The starting design is a 79-residue helical minibinder set against a Rieske (2Fe-2S) protein from an Actinomycetota bacterium.

Target sequence: MPTHRVPGFTAPAPGDLTTVDVAGRKLAVTVEDGQAYAFDDACTHMRCSLSGGEVEDGAVICPCHFAAFDLATGAVRSGPAEEPLRCYRAQLADGTLVLEVPE

Starting binder: SDEGKTPAELARDPRVREATRLLDEYIRLVKEAARSRDRAALLREAKATLRRAHRIFDGLSPRRQEVLTPVQDEVAAVQ

The two are predicted to dock like this:
Amino acid sequence: MPTHRVPGFTAPAPGDLTTVDVAGRKLAVTVEDGQAYAFDDACTHMRCSLSGGEVEDGAVICPCHFAAFDLATGAVRSGPAEEPLRCYRAQLADGTLVLEVPE
Amino acid sequence: SDEGKTPAELARDPRVREATRLLDEYIRLVKEAARSRDRAALLREAKATLRRAHRIFDGLSPRRQEVLTPVQDEVAAVQ
Repeated sequence: MPTHRVPGFTAPAPGDLTTVDVAGRKLAVTVEDGQAYAFDDACTHMRCSLSGGEVEDGAVICPCHFAAFDLATGAVRSGPAEEPLRCYRAQLADGTLVLEVPE
Repeated sequence: SDEGKTPAELARDPRVREATRLLDEYIRLVKEAARSRDRAALLREAKATLRRAHRIFDGLSPRRQEVLTPVQDEVAAVQ
């Protein structure tokens, strides 16, 4: 799986998210306890932007209907979403966000 | 219990009314941010407002949560 580097990455505030465009994909990114998490920005329920929502208790919460997804696995924690969120391996190293994203 | 209550009766719950107010405020802030030089500050306020709405929502029964669907659909429309 190709590695993509985003230098000069500014981590969002705790509990917040930002977006990156990588390999033609819009991804949401959050940093919790020094660990970066990356996933599709479109919620699996109605494609609302997850980056407009929040992170709480290891889950990303969609702003529209409060579907909740586990940050580490993308598993649905609460609906109305029924499909898991696609997650991508992410690391933050010296201000560079390193992502593994299919072409 | 919520069984036997109408949606209109459930909507009178002060918690449902406050969550509705907060989601309406979130919509207002997001729309204002789209046309403002203070975008970052407005979006920060919008997310704080959303967190408050979500905290109320999590404490509601499923039937009371469903009362919020129309305003939540309006949130989706501005995303």

Binder helix 3 lays L50, H54 and F57 on a patch formed by target I61, P63 and F66, while its K47, R51 and R55 pair with the target's acidic D16, E54 and E56. Helix 4 meets the target loop bearing C64 and H65, with binder D73 hydrogen-bonded to that histidine. All structures and binding effects here are model predictions, and experiments might show otherwise. Each mutant is built on and compared with the baseline, the best design so far.

Is binding to the target diminished in the D58K/T69H mutant?

Prediction: No, it is enhanced, and both changes enter the baseline. On helix 3, D58 has no lasting target contact, whereas K58 forms a salt bridge with target E56. Position 69 on helix 4 engages the target neither before nor after. Placing a positive charge beside an acid is the likely benefit, though the changes are not tested apart.

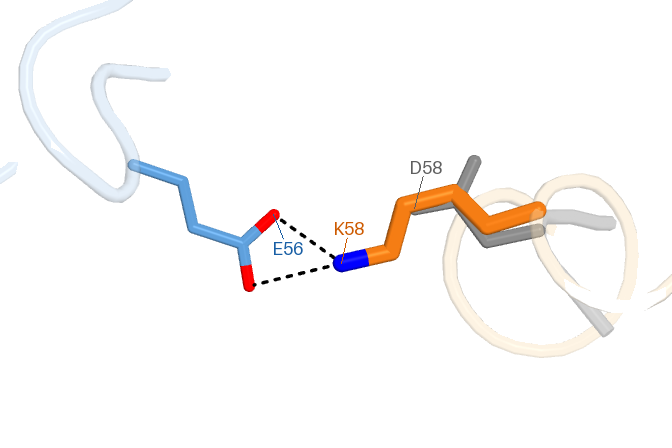
D58K with target E56, showing the old side chain in gray, the new one in orange and the target in blue. The close-ups each come from a single predicted structure, whose polar contacts are dashed; the description keeps to bonds found in a majority of the models.

Is binding preserved in the A8E/R51K/A76R mutant?

Prediction: No, it's reduced. E8 lies away from the interface, and K51 rests on target E54 as arginine does. On helix 4, A76 touches only target C64, while R76 adds M46 and C48 and hydrogen-bonds to the M46 backbone. However, binder H54 and D73 lose their hydrogen bonds to target E54 and H65, which may outweigh the gains.

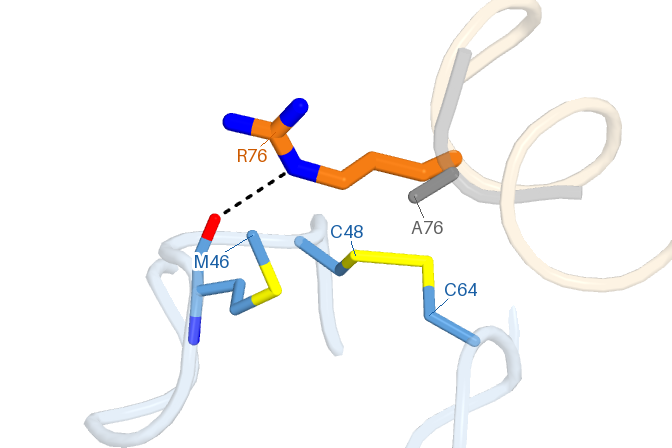
A76R with target M46, C48 and C64.

Where does A19I/F57Y belong: stronger binder, weaker binder, or no change?

Prediction: No change to speak of, so the baseline stays. Position 19 on helix 2 remains out of contact, and Y57 lies against target F66 just as phenylalanine does. Keeping an aromatic ring apparently suffices.

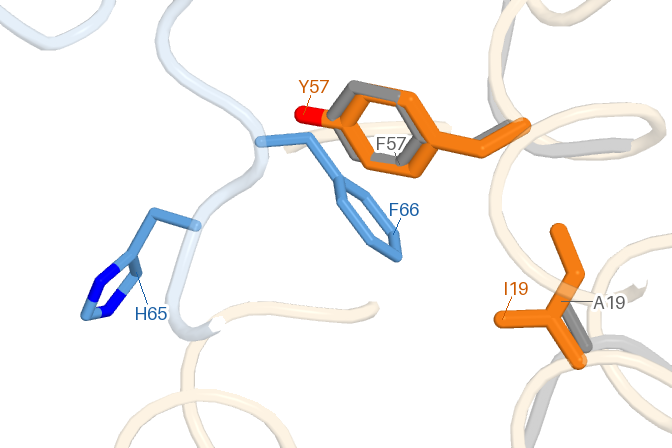
F57Y and A19I, with target H65 and F66.

Does L50A/Q72E/D73K make the binder–target association less stable?

Prediction: Yes, much less stable. L50 spans target P63 and F66, but the smaller alanine reaches only P63. On helix 4, Q72 and D73 both engage target H65, and neither replacement does. Thinner hydrophobic packing and the release of that histidine could each contribute.

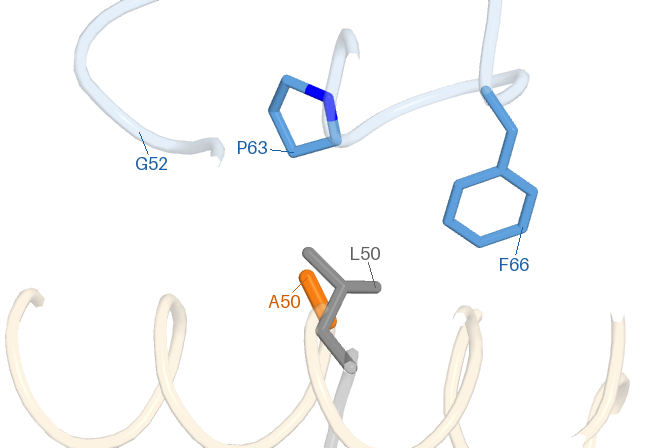
L50A with target G52, P63 and F66.

Is binding diminished in the R55K/D73P mutant?

Prediction: Yes, greatly. K55 loses arginine's marginal contact with target E56. P73 trades the hydrogen bond to target H65 for packing against C48, the binder shifts, and its A76 and Q79 leave target C64. Proline cannot replace aspartate's side-chain hydrogen bond and may also distort helix 4.

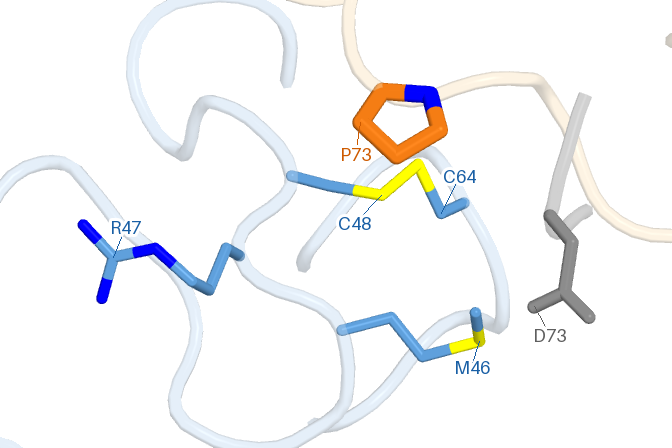
D73P with target M46, R47, C48 and C64, the old binder overlaid on the new pose.

Does the L23Q/K58M mutant preserve binding?

Prediction: No, it's sharply reduced. Position 23 on helix 2 only grazes target F66 as either residue, while uncharged M58 gives up the salt bridge to target E56. That loss fits the direction of the result, but the contacts alone may not explain its size.

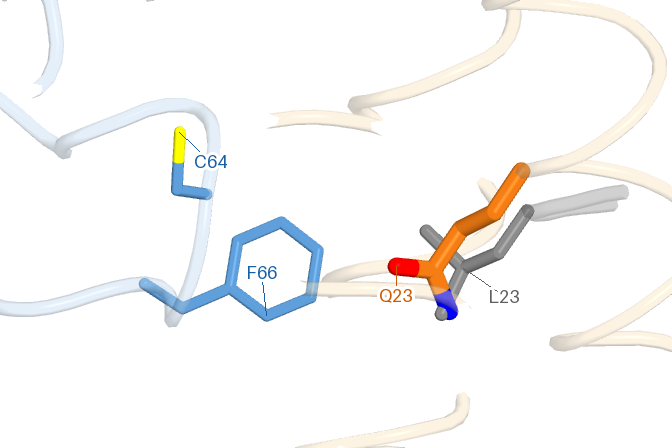
L23Q with target C64 and F66.

Sort V30R/Q65R/A76W into one of three bins: stronger binder, weaker binder, or no change.

Prediction: Stronger binder, and all three changes are carried forward. R30 on helix 2 stays clear of the target, and R65 on helix 4 just brushes target S78. Where A76 meets only target C64, W76 covers M46, C64 and H65 and hydrogen-bonds to the M46 backbone. Binder K47 and Q79 also gain contacts with target G53 and C48. Tryptophan's broad ring and NH donor plausibly suit these loops, though its share is not isolated.

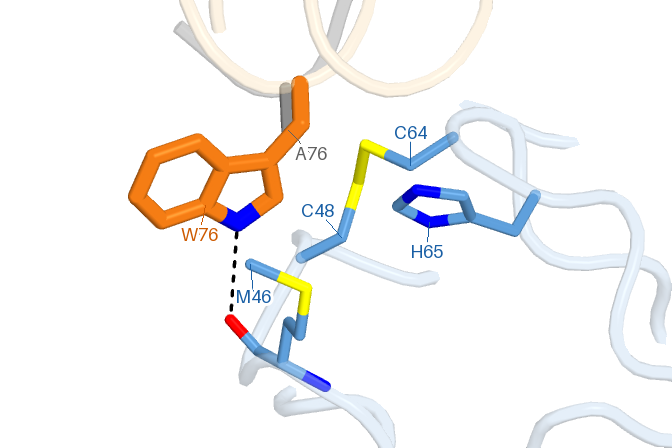
A76W with target M46, C48, C64 and H65.

Does F57L/D73L make the association less stable?

Prediction: Yes, far less, and the model finds no reliable placement for the binder. The changes remove the ring lying on target F66 and the carboxylate bonded to target H65. Leucine offers neither feature, but which loss matters more is unresolved.

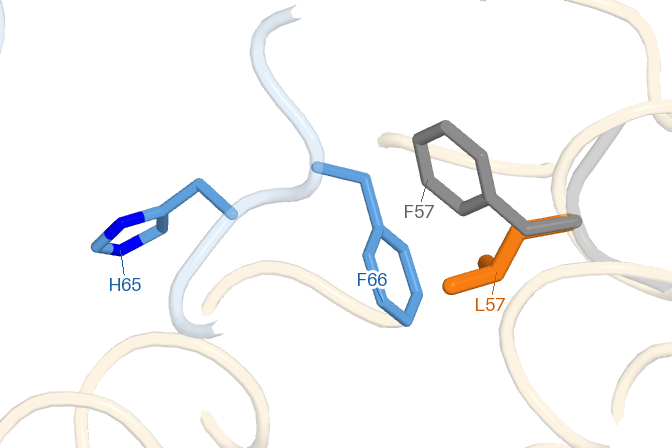
F57L overlaid on the baseline pose, with target H65 and F66.

Is binding diminished in the A53I/R65Y/V75I mutant?

Prediction: Yes, severely, with no trustworthy docked structure. In the baseline, A53 on helix 3 and R65 lightly touch target F66 and S78, respectively, and V75 on helix 4 sits against target C64. The bulkier isoleucines might crowd the fit, but the contacts do not establish a cause.

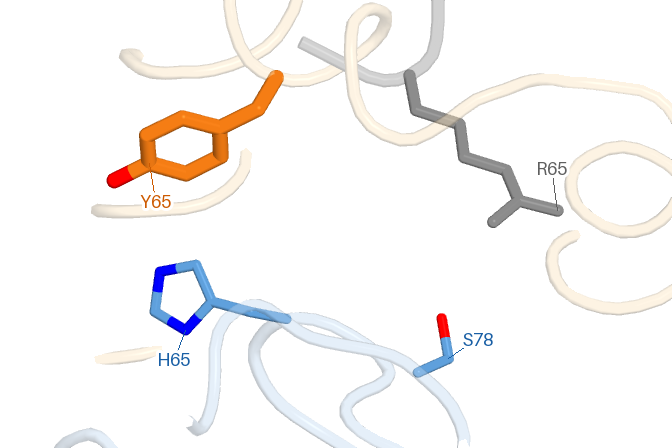
R65Y overlaid on the baseline pose, with target H65 and S78.

Is binding preserved in the R51F/H54G mutant?

Prediction: No, it falls steeply. F51 lies against target G53 and E54 but cannot make arginine's salt bridges to D16 and E54. Binder H54 hydrogen-bonds to target E54 and covers I61 and F66, whereas glycine scarcely reaches F66. A new salt bridge from binder K58 to target D57 evidently does not compensate.

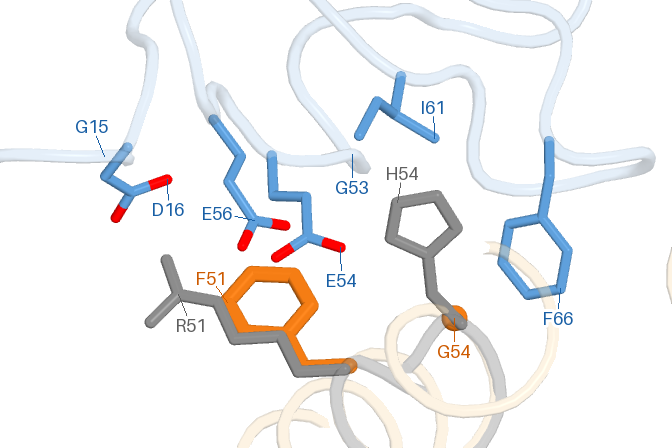
R51F and H54G with target G15, D16, G53, E54, E56, I61 and F66.

Which bin takes R51Y/R65E/Q72R: stronger binder, weaker binder, or no change?

Prediction: Much weaker binder, with its position on the target left uncertain. Y51 lacks the charge that pairs with target D16 and E54, E65 reverses a charge near target S78, and R72 replaces the glutamine resting on target H65. Losing the salt bridges is one plausible cause.

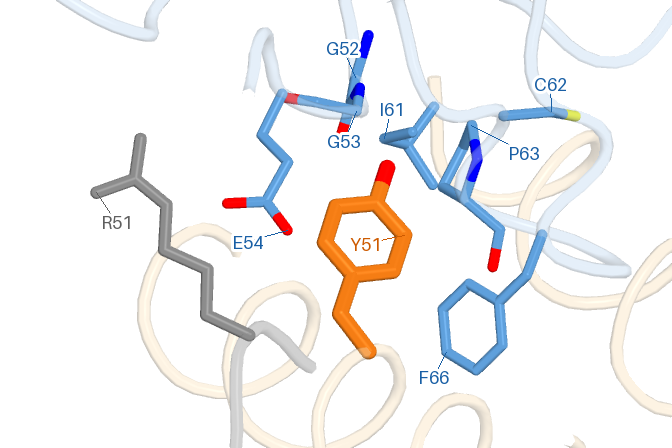
R51Y overlaid on the baseline pose, with target G52, G53, E54, I61, C62, P63 and F66.

Does K47R/L50W/R51H make the association less stable?

Prediction: Yes, it becomes less stable. W50 keeps leucine's contacts, adds target E54 and I61, and hydrogen-bonds to the P63 backbone. But R47 bonds to the backbone of target G52 and G53 without lysine's salt bridge to D16, and H51 offers target E54 a hydrogen bond in place of arginine's salt bridges. Binder H54 also loses its bond to E54. The extra packing seems not to repay these polar losses.

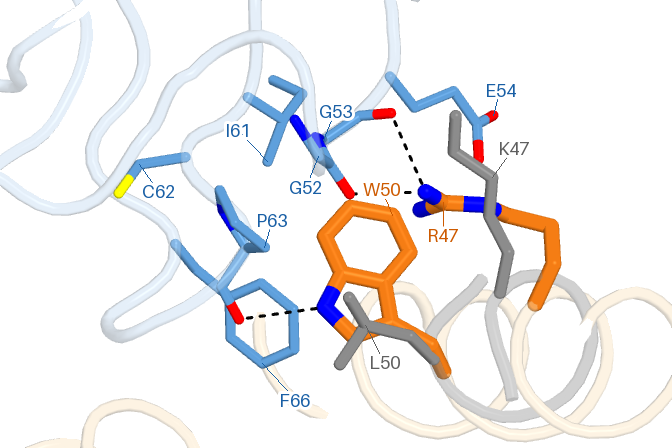
L50W and K47R with target G52, G53, E54, I61, C62, P63 and F66.

Is binding diminished in the W76Q/Q79L mutant?

Prediction: Yes, diminished. Q76 retains the bond to the target M46 backbone and touches C48 and C64, but no longer covers M46 or H65. At the binder's tail, L79 meets target P63 instead of C48 and C64. Arginine, tryptophan and glutamine at 76 all make the backbone bond, so any advantage of tryptophan probably comes from its ring, which alone packs against H65.

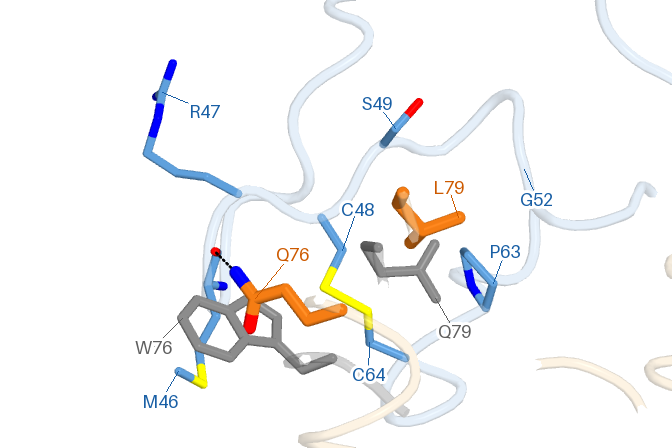
W76Q and Q79L with target M46, R47, C48, S49, G52, P63 and C64.

Is binding preserved in the H54N/F57M mutant?

Prediction: No, it's heavily reduced, and no dependable pose emerges. Both original rings lie against target F66, and binder H54 also engages target I61 and E54. Asparagine can hydrogen-bond and methionine is hydrophobic, but the patch may need the rings' flat surfaces.

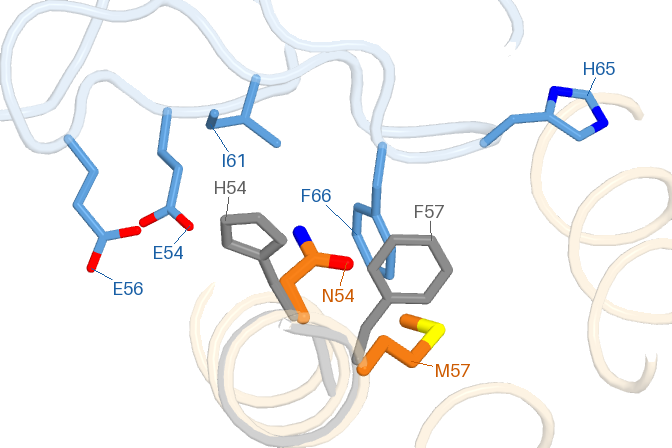
H54N and F57M overlaid on the baseline pose, with target E54, E56, I61, H65 and F66.

Sort L50D/R51N/D73N: stronger binder, weaker binder, or no change?

Prediction: Far weaker binder, which the model cannot place with confidence. D50 puts a charge where leucine covers target P63 and F66, N51 cannot form salt bridges with target D16 and E54, and N73 neutralizes the partner of target H65. Any of these could be costly.

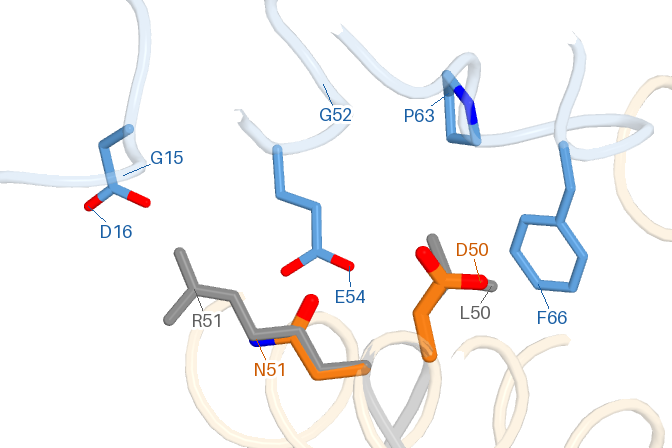
L50D and R51N overlaid on the baseline pose, with target G15, D16, G52, E54, P63 and F66.

Does L50H/D73E make the association less stable?

Prediction: Yes, markedly. H50 keeps leucine's packing and adds hydrogen bonds to target E54 and the P63 backbone, while binder H54 loses its own bond to E54. E73 keeps aspartate's charge but only skims target H65, suggesting that side-chain length matters too.

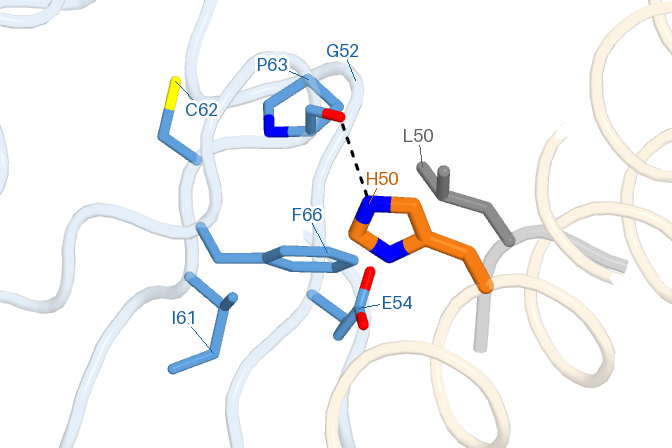
L50H with target G52, E54, I61, C62, P63 and F66.

The best design overall carries V30R, D58K, Q65R, T69H and A76W. It is predicted to bind far better than the start, with a confidently modelled interface.

Final binder: SDEGKTPAELARDPRVREATRLLDEYIRLRKEAARSRDRAALLREAKATLRRAHRIFKGLSPRRREVLHPVQDEVWAVQ

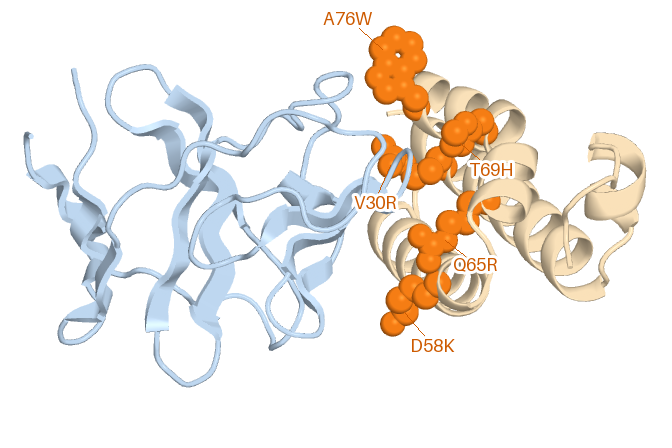
The whole final complex, with the target in pale blue, the binder in pale orange and side chains that differ from the start as orange spheres.

Since every mutant combines changes, preferences at single positions are inferences. On binder helix 3, the predictions favor positive K47, R51 and K58 facing target D16, E54 and E56. Over target I61, P63 and F66, they favor leucine at 50, histidine at 54 and an aromatic ring at 57, where tyrosine appears tolerated. On helix 4 and the tail, they favor Q72 and the short, acidic D73 at target H65, V75 and Q79 against target C64, and the broad W76 across target M46, C64 and H65. They argue against giving up the salt bridges, removing the rings at 54 and 57, or replacing L50, R51 or D73, even when the substitute adds contacts.